# A nanobody against a DUF5615 domain-containing protein

Target, a DUF5615 domain-containing protein from an Actinomycetes bacterium: MRLLLDQNLSWRLVRLLSHEFPEVLHVSGLGLSQSTDLQIWQLATAQQLTIISKDSDFLNFTTQTNGFPKFIWLKMPSANTESMARVILEHRTHISEFSQSNEVRLIIPVRPPEEVATV

Starting binder, a 126-residue nanobody: QVQLVESGGGLVQAGDSLRLSCAASGRTLPVLQDGWFRQALGKEREFVAVILWSSGSKYYTDSVKGRFTISRDNAKNTVYLQMNSLKPEDTAVYYCARRGDDEDDDGDDDDDDEYWGQGTQVTVSS

This is the structural model for those sequences.
Amino acid sequence: MRLLLDQNLSWRLVRLLSHEFPEVLHVSGLGLSQSTDLQIWQLATAQQLTIISKDSDFLNFTTQTNGFPKFIWLKMPSANTESMARVILEHRTHISEFSQSNEVRLIIPVRPPEEVATV
Amino acid sequence: QVQLVESGGGLVQAGDSLRLSCAASGRTLPVLQDGWFRQALGKEREFVAVILWSSGSKYYTDSVKGRFTISRDNAKNTVYLQMNSLKPEDTAVYYCARRGDDEDDDGDDDDDDEYWGQGTQVTVSS
């Protein structure tokens, strides 16, 4: 799995994720901090990367592709970098399944279906 | 502080090869990423090649794939860019960059972990 972190995620996530995701890049590490979403999408296409972002901006691009690049939407309230890293790491199996599927978008965190009912 | 010094640039003809070196000195921090970037006159700086520390994986901008190779010598703390089959379009100032890992980073300043060299000119004439 090759991840590309968008500018709205701290590059410190690279450090926090690197143990479980050895293929993590940040747009700042590729000189793309000032780039448009289209430029980032084009790079992700060329390098076969999966984009992860807090914003839904890349959803429109996924309607124009045949399954690659893929997009992970980190849909959660503002949180510190460690909390965001924890959410991503907790979903590593789901992210792995997504990468092997025909799906082009994934929303995390995934709500546990029965957690409230198991009290 | 980490200092990065590039060398190996110069004037060459199309089809020639060059090898750029980036020697790192100063304080030792764990490295997350090293890379080569270039800036042609009147253009924005662009990524050329990146190598990840954790996996050794290498990434190249499309226009240099198959012609350029990034490599590292960890014992010498040096990063290389082998540039083969040079084209006039490769003319630029080439910069090396290093992204370090500071475990005690309190999140105030991401720029503290990023280091750049001063650049070396590569000019390719037809």

The target site includes a helical stretch bearing W11, R12 and R15, a patch formed by S28, G29 and L30, and a strand-and-loop surface bearing R2, P22, E23 and L25. The binder's acidic CDR3 faces the helix, CDR2 covers the strand-and-loop surface, and binder F37, F47 and V50 gather around target L30.

All structures and effects on binding described here come from computation, not experiment. Residues are numbered sequentially along each chain, not by an antibody scheme. Every substitution is in the binder, and each variant is compared with its parent, the best design up to that point.

## CDR2 and the neighboring loops

The binder with L52F/S55K/D108K should bind the target far less avidly than the parent. In the parent, CDR2 residues L52 and S55 rest on target L25 and P22, while D108 in CDR3 only grazes target R12. The variant has no reliable pose, so its new contacts are unknown. Phenylalanine may crowd L25, or K108 may be repelled by R12, but the effects cannot be separated.

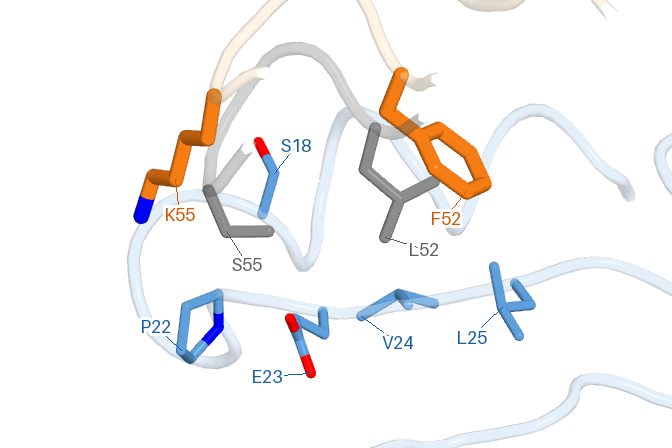
L52F and S55K near target P22, E23 and L25, with old side chains in gray, new ones in orange and target residues in blue. Each close-up shows one of several predicted models, with close polar atoms joined by dashes; some don't hold up in repeat predictions, and the text doesn't count them.

For the Y59D/R99I/D101W variant, binding probably deteriorates sharply. In the parent, Y59 lies against target R2 and L25 and hydrogen-bonds to target E23. In CDR3, R99 contacts target W11 and hydrogen-bonds to target S28, and D101 forms a salt bridge with target R15. The replacements remove that polar chemistry and could put an acid beside E23. Any of this might matter, but the model cannot place the variant with confidence.

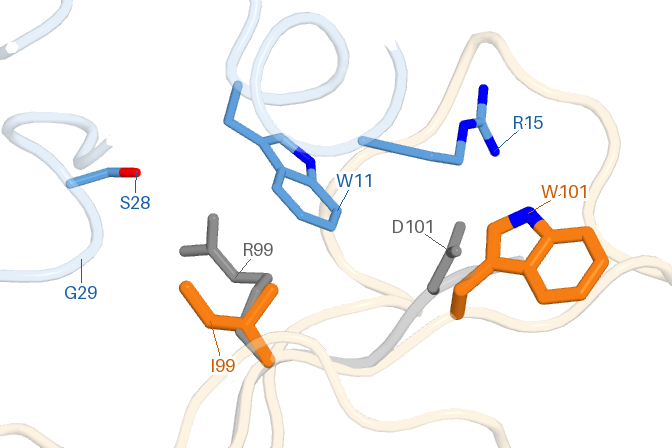
D101W and R99I, laid onto the parent's pose, with target W11, R15, S28 and G29.

The binding outlook for V50Y/S55W/D102Y is likely strongly negative. Binder V50 originally meets target L30, S55 meets target P22, and D102 has no steady partner. All three become large aromatics, and no dependable pose emerges. Tyrosine may be too big for the space beside L30, though this variant does not test it alone.

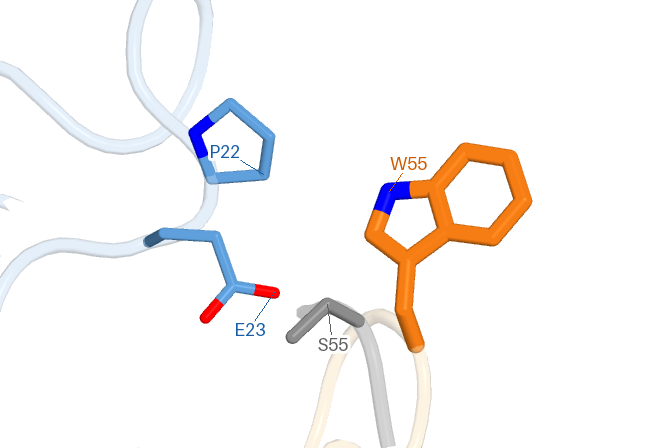
S55W, laid onto the parent's pose, beside target P22 and E23.

With L32F/S55N/Y59S, the binder is expected to hold the target much more weakly. In the parent, L32 in CDR1 nestles against target W11 and R15, S55 touches target P22, and Y59 spans target R2, E23 and L25. Serine cannot cover the same surface as tyrosine, and phenylalanine needs more room than leucine. The pose is too uncertain to say which change matters.

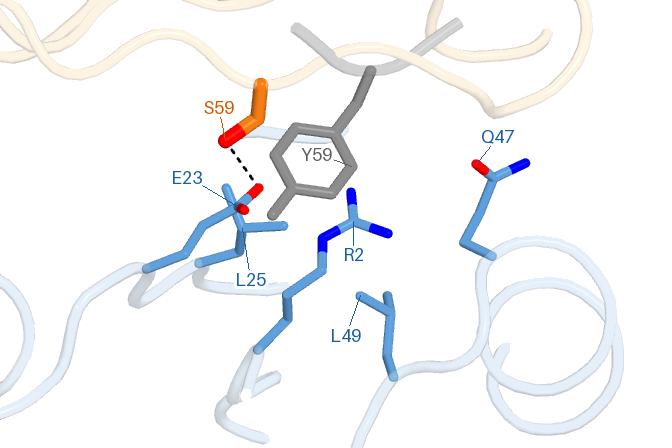
Y59S with target R2, E23, L25, Q47 and L49.

## CDR3 and the target helix

For the R99M variant, binding probably weakens. Methionine keeps the contact with target W11 but gives up arginine's hydrogen bond to target S28. Binder Q33 also stops packing against target G29. In this parent, the packing that methionine supplies apparently does not make up for those losses.

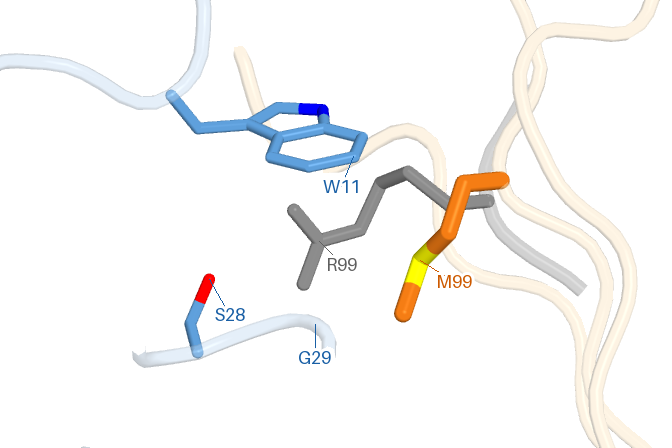
R99M with target W11, S28 and G29.

L52N/G100V/E114T has a strongly negative predicted binding outlook. Binder L52 had covered target L25, whereas G100 and E114 only brushed target W11 and S28, respectively. Asparagine is a poor match for a leucine surface, and valine restricts a backbone that glycine leaves flexible. Both are plausible costs, but there is no trustworthy pose in which to check them.

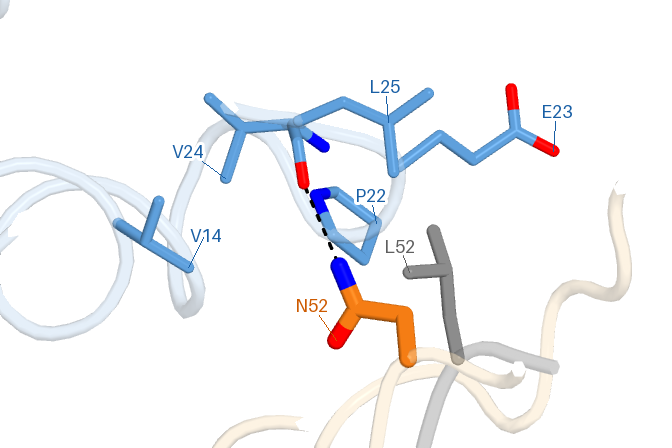
L52N with target V14, P22, E23, V24 and L25.

The S57G/D101M/G107H binder should bind less avidly than the parent. G57 loses serine's hydrogen bond to target E23. M101 spreads over target W11, R12 and R15 but cannot form the salt bridge to R15. H107 has no stable contact, where the glycine backbone had hydrogen-bonded to R12. Elsewhere, binder Y59 gains target L49 and binder F47 loses target L43. The added nonpolar contact seems not to repay the lost polar bonds.

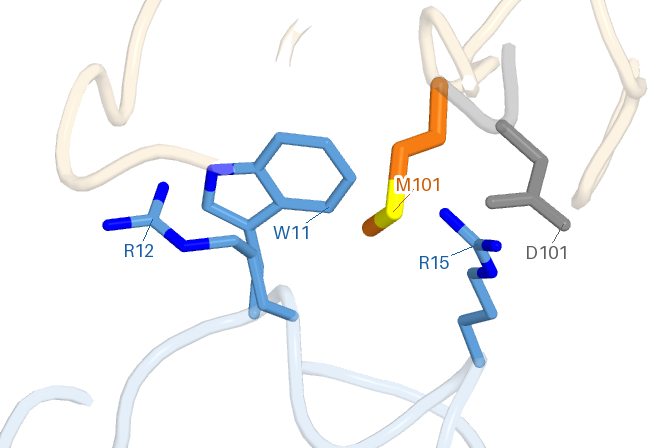
D101M with target W11, R12 and R15.

With G107S, binding probably persists essentially unchanged, and the parent is retained. The hydrogen bond to target R12 survives. It comes from the binder's backbone, which presumably explains why a small side chain can be added with little effect.

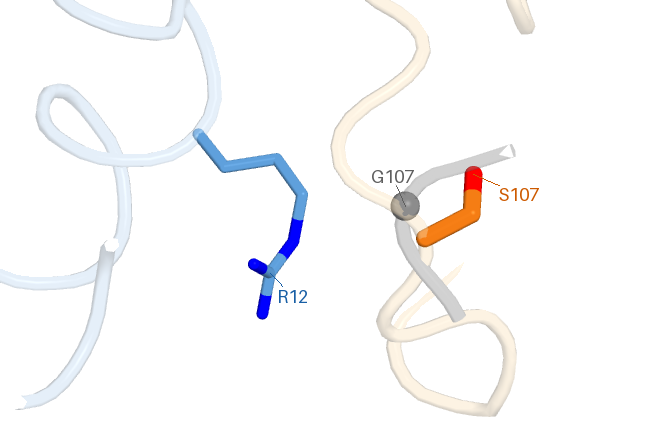
G107S beside target R12.

The outlook for Y59S/D101Y/D102L is a large predicted loss of binding. It removes the Y59 side chain that reaches target R2, E23 and L25, along with the D101 charge that pairs with target R15. D102 had no lasting contact to lose. The variant cannot be placed reliably. Every Y59 replacement so far shares that result, which suggests the tyrosine matters, although each comes with other substitutions.

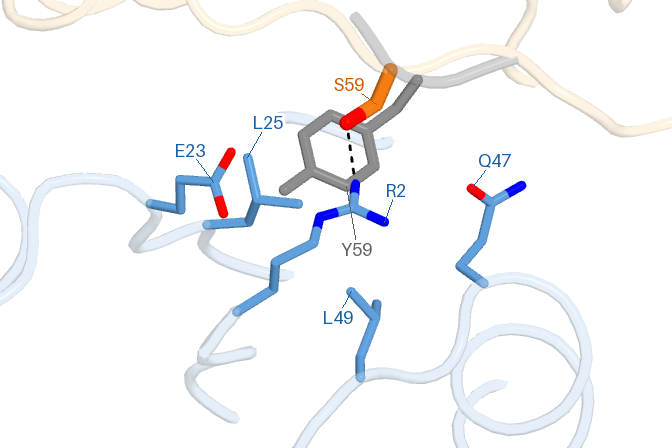
Y59S and the surrounding target residues R2, E23, L25, Q47 and L49.

## Around target W11 and S28

The binder with D112P should bind more avidly than the parent, and it becomes the new parent. D112, late in CDR3, had no steady target contact. Proline packs against target W11, while binder D113 gives up its own contact there. Binder R99 now also packs against target S28 and G29 and adds a hydrogen bond to the S28 backbone. Proline's nonpolar ring suits a tryptophan surface, and its rigidity may help settle the loop.

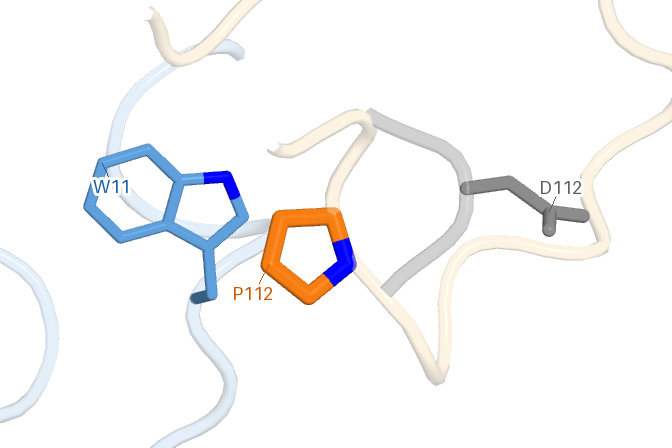
D112P beside target W11, with the earlier binder laid onto the variant's pose.

For S54M/R99Y/P112Y, binding probably falls steeply relative to the D112P parent. M54 loses serine's hydrogen bond to the target P22 backbone and only skims target S18 and H19. Y99 keeps contact with target W11 and G29 but loses every link to target S28. Y112 still touches W11. Aromatic contact with the tryptophan is apparently not enough, and the loop may miss proline's constraint.

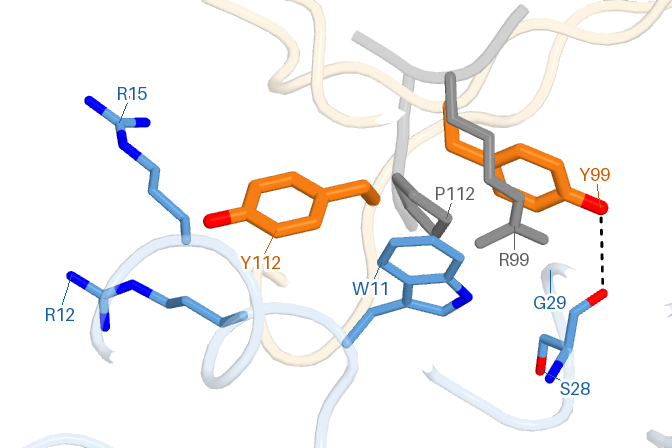
R99Y and P112Y with target W11, R12, R15, S28 and G29.

The predicted binding outlook for S57F/D109W/P112I is strongly negative. F57 packs against target R2 and E23 but lacks serine's hydrogen bond to E23, and binder Y59 loses its bond to E23 too. W109 finds no steady partner, where aspartate had lightly touched target R12. I112 stays against target W11. New hydrogen bonds from framework D62 and K65 to target Q47 evidently do not compensate. Loss of the E23 bonds or of the proline could be responsible.

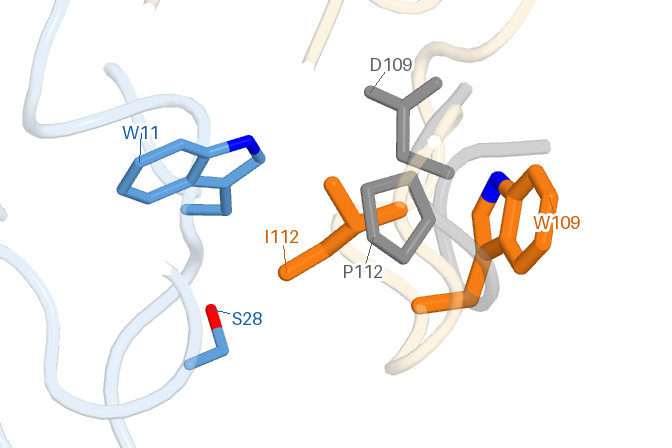
D109W and P112I with target W11 and S28, the parent laid onto the variant's pose.

L32Y/R99Q/E103S should leave the binder less avid than the parent. Y32 reaches target R15 as well as W11, while binder D101 stops packing against R15. Q99 hydrogen-bonds to target W11 and S28 but loses arginine's packing on W11, S28 and G29. S103 drops a marginal contact with R15. Polar bonds alone may be insufficient at position 99, though the tyrosine could also be disturbing its neighbors.

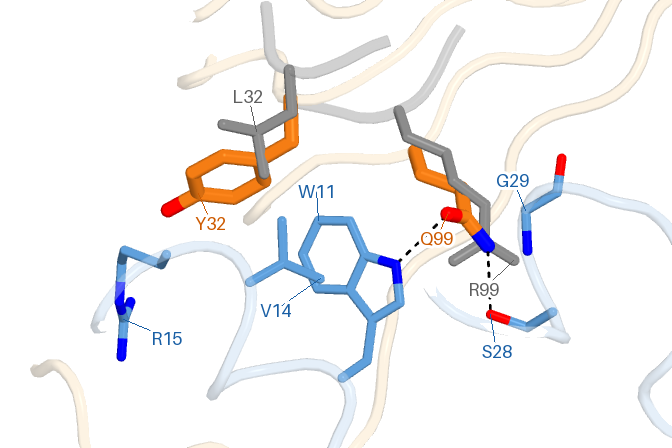
R99Q and L32Y with target W11, V14, R15, S28 and G29.

## The edges of the site

For the S55K variant, binding probably stays about the same, so the substitution is not carried forward. Lysine rests on target P22 as serine did. Binder D110 gains a backbone hydrogen bond to target W11, while binder F37 loses target L30 and binder R99 loses its packing on W11. This tolerance suggests that the large predicted loss with L52F/S55K/D108K owes more to the other two substitutions, although the parent differs.

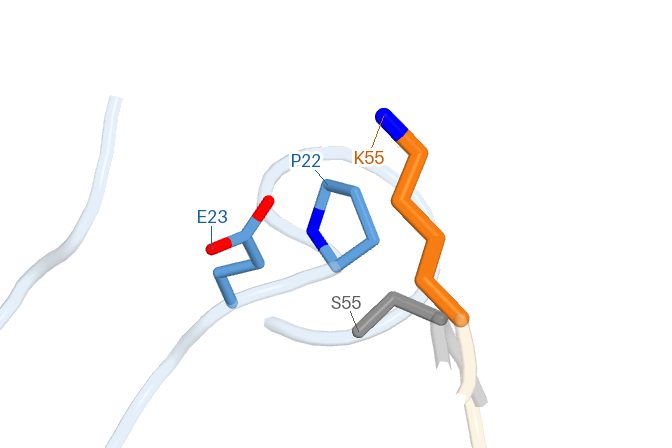
S55K beside target P22 and E23.

The binding outlook for E103P is likely neutral, and the parent again stays. Glutamate had only a glancing contact with target R15, and proline makes no steady one. Binder D108 gains hydrogen bonds to target T81, with no evident net benefit. The charge at position 103 appears dispensable.

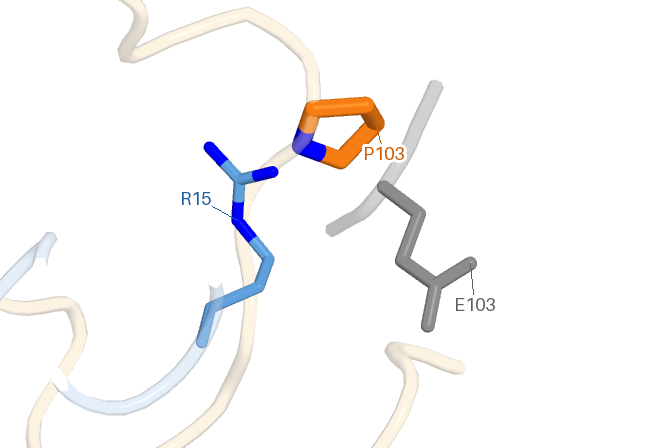
E103P beside target R15.

The binder with S54R/R99M/E103P should bind more avidly than the parent, and all three substitutions are kept. R54 trades serine's bond to the target P22 backbone for packing against target S18 and H19 and a hydrogen bond to H19. M99 contacts target W11 and G29 but not S28, which binder P112 now touches. P103 packs against target R15. Binder L32 also gains target V14, and the binder G100 backbone hydrogen-bonds to W11.

Alone, R99M is predicted to weaken the starting design, and E103P to change little in the D112P parent. S54R is never tested separately, so the gain belongs to the combination. Methionine may fit better once P112 is there to cover S28.

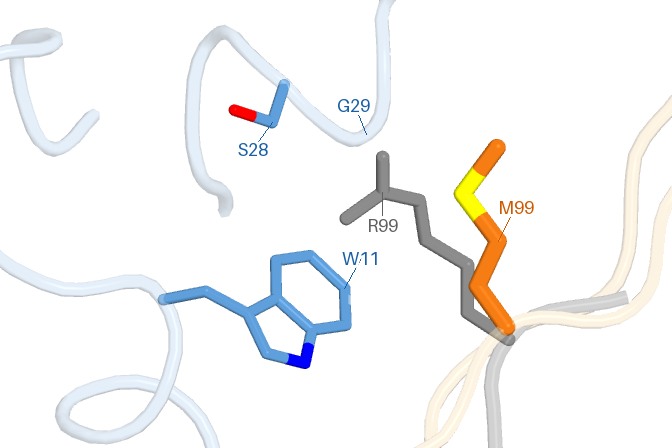
R99M in the S54R/R99M/E103P variant, with target W11, S28 and G29.

## What the target wants

The best design overall is S54R/R99M/E103P/D112P. It is predicted to bind better than the starting nanobody, and its modelled interface is moderately confident.

Final binder: QVQLVESGGGLVQAGDSLRLSCAASGRTLPVLQDGWFRQALGKEREFVAVILWRSGSKYYTDSVKGRFTISRDNAKNTVYLQMNSLKPEDTAVYYCARMGDDPDDDGDDDDPDEYWGQGTQVTVSS

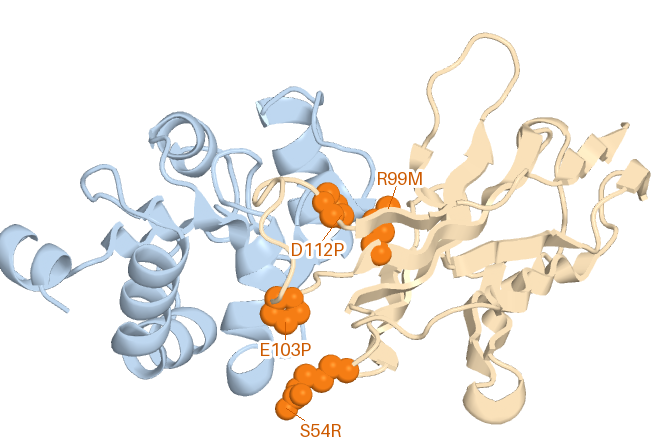
The whole final complex, with the target in pale blue, the binder in pale orange and side chains that differ from the start as orange spheres.

The predictions favor a close, largely nonpolar surround for target W11, supplied by binder L32, Q33, M99 and P112, with a backbone hydrogen bond from G100. Proline at 112 is the only substitution with a predicted gain on its own. Position 99 depends on context, with methionine favored only alongside P112, R54 and P103. Target R15 and R12 suit acidic partners, and the final model has salt bridges to them from binder D101 and D109, respectively.

Across the rest of the site, the models favor hydrophobic binder F37, F47 and V50 against target L30, and binder L52 and Y59 over target L25. They also favor a small hydrogen-bond donor, binder S57, at target E23 and a long polar side chain, binder R54, reaching target H19. Binder positions 55, 103 and 107 tolerate lysine, proline and serine, respectively.

The predictions argue against adding several bulky aromatics, replacing binder L52, Y59 or P112, and giving up the polar bonds of S57 or D101. These cautions come from combined substitutions, so the cost at any one position remains uncertain.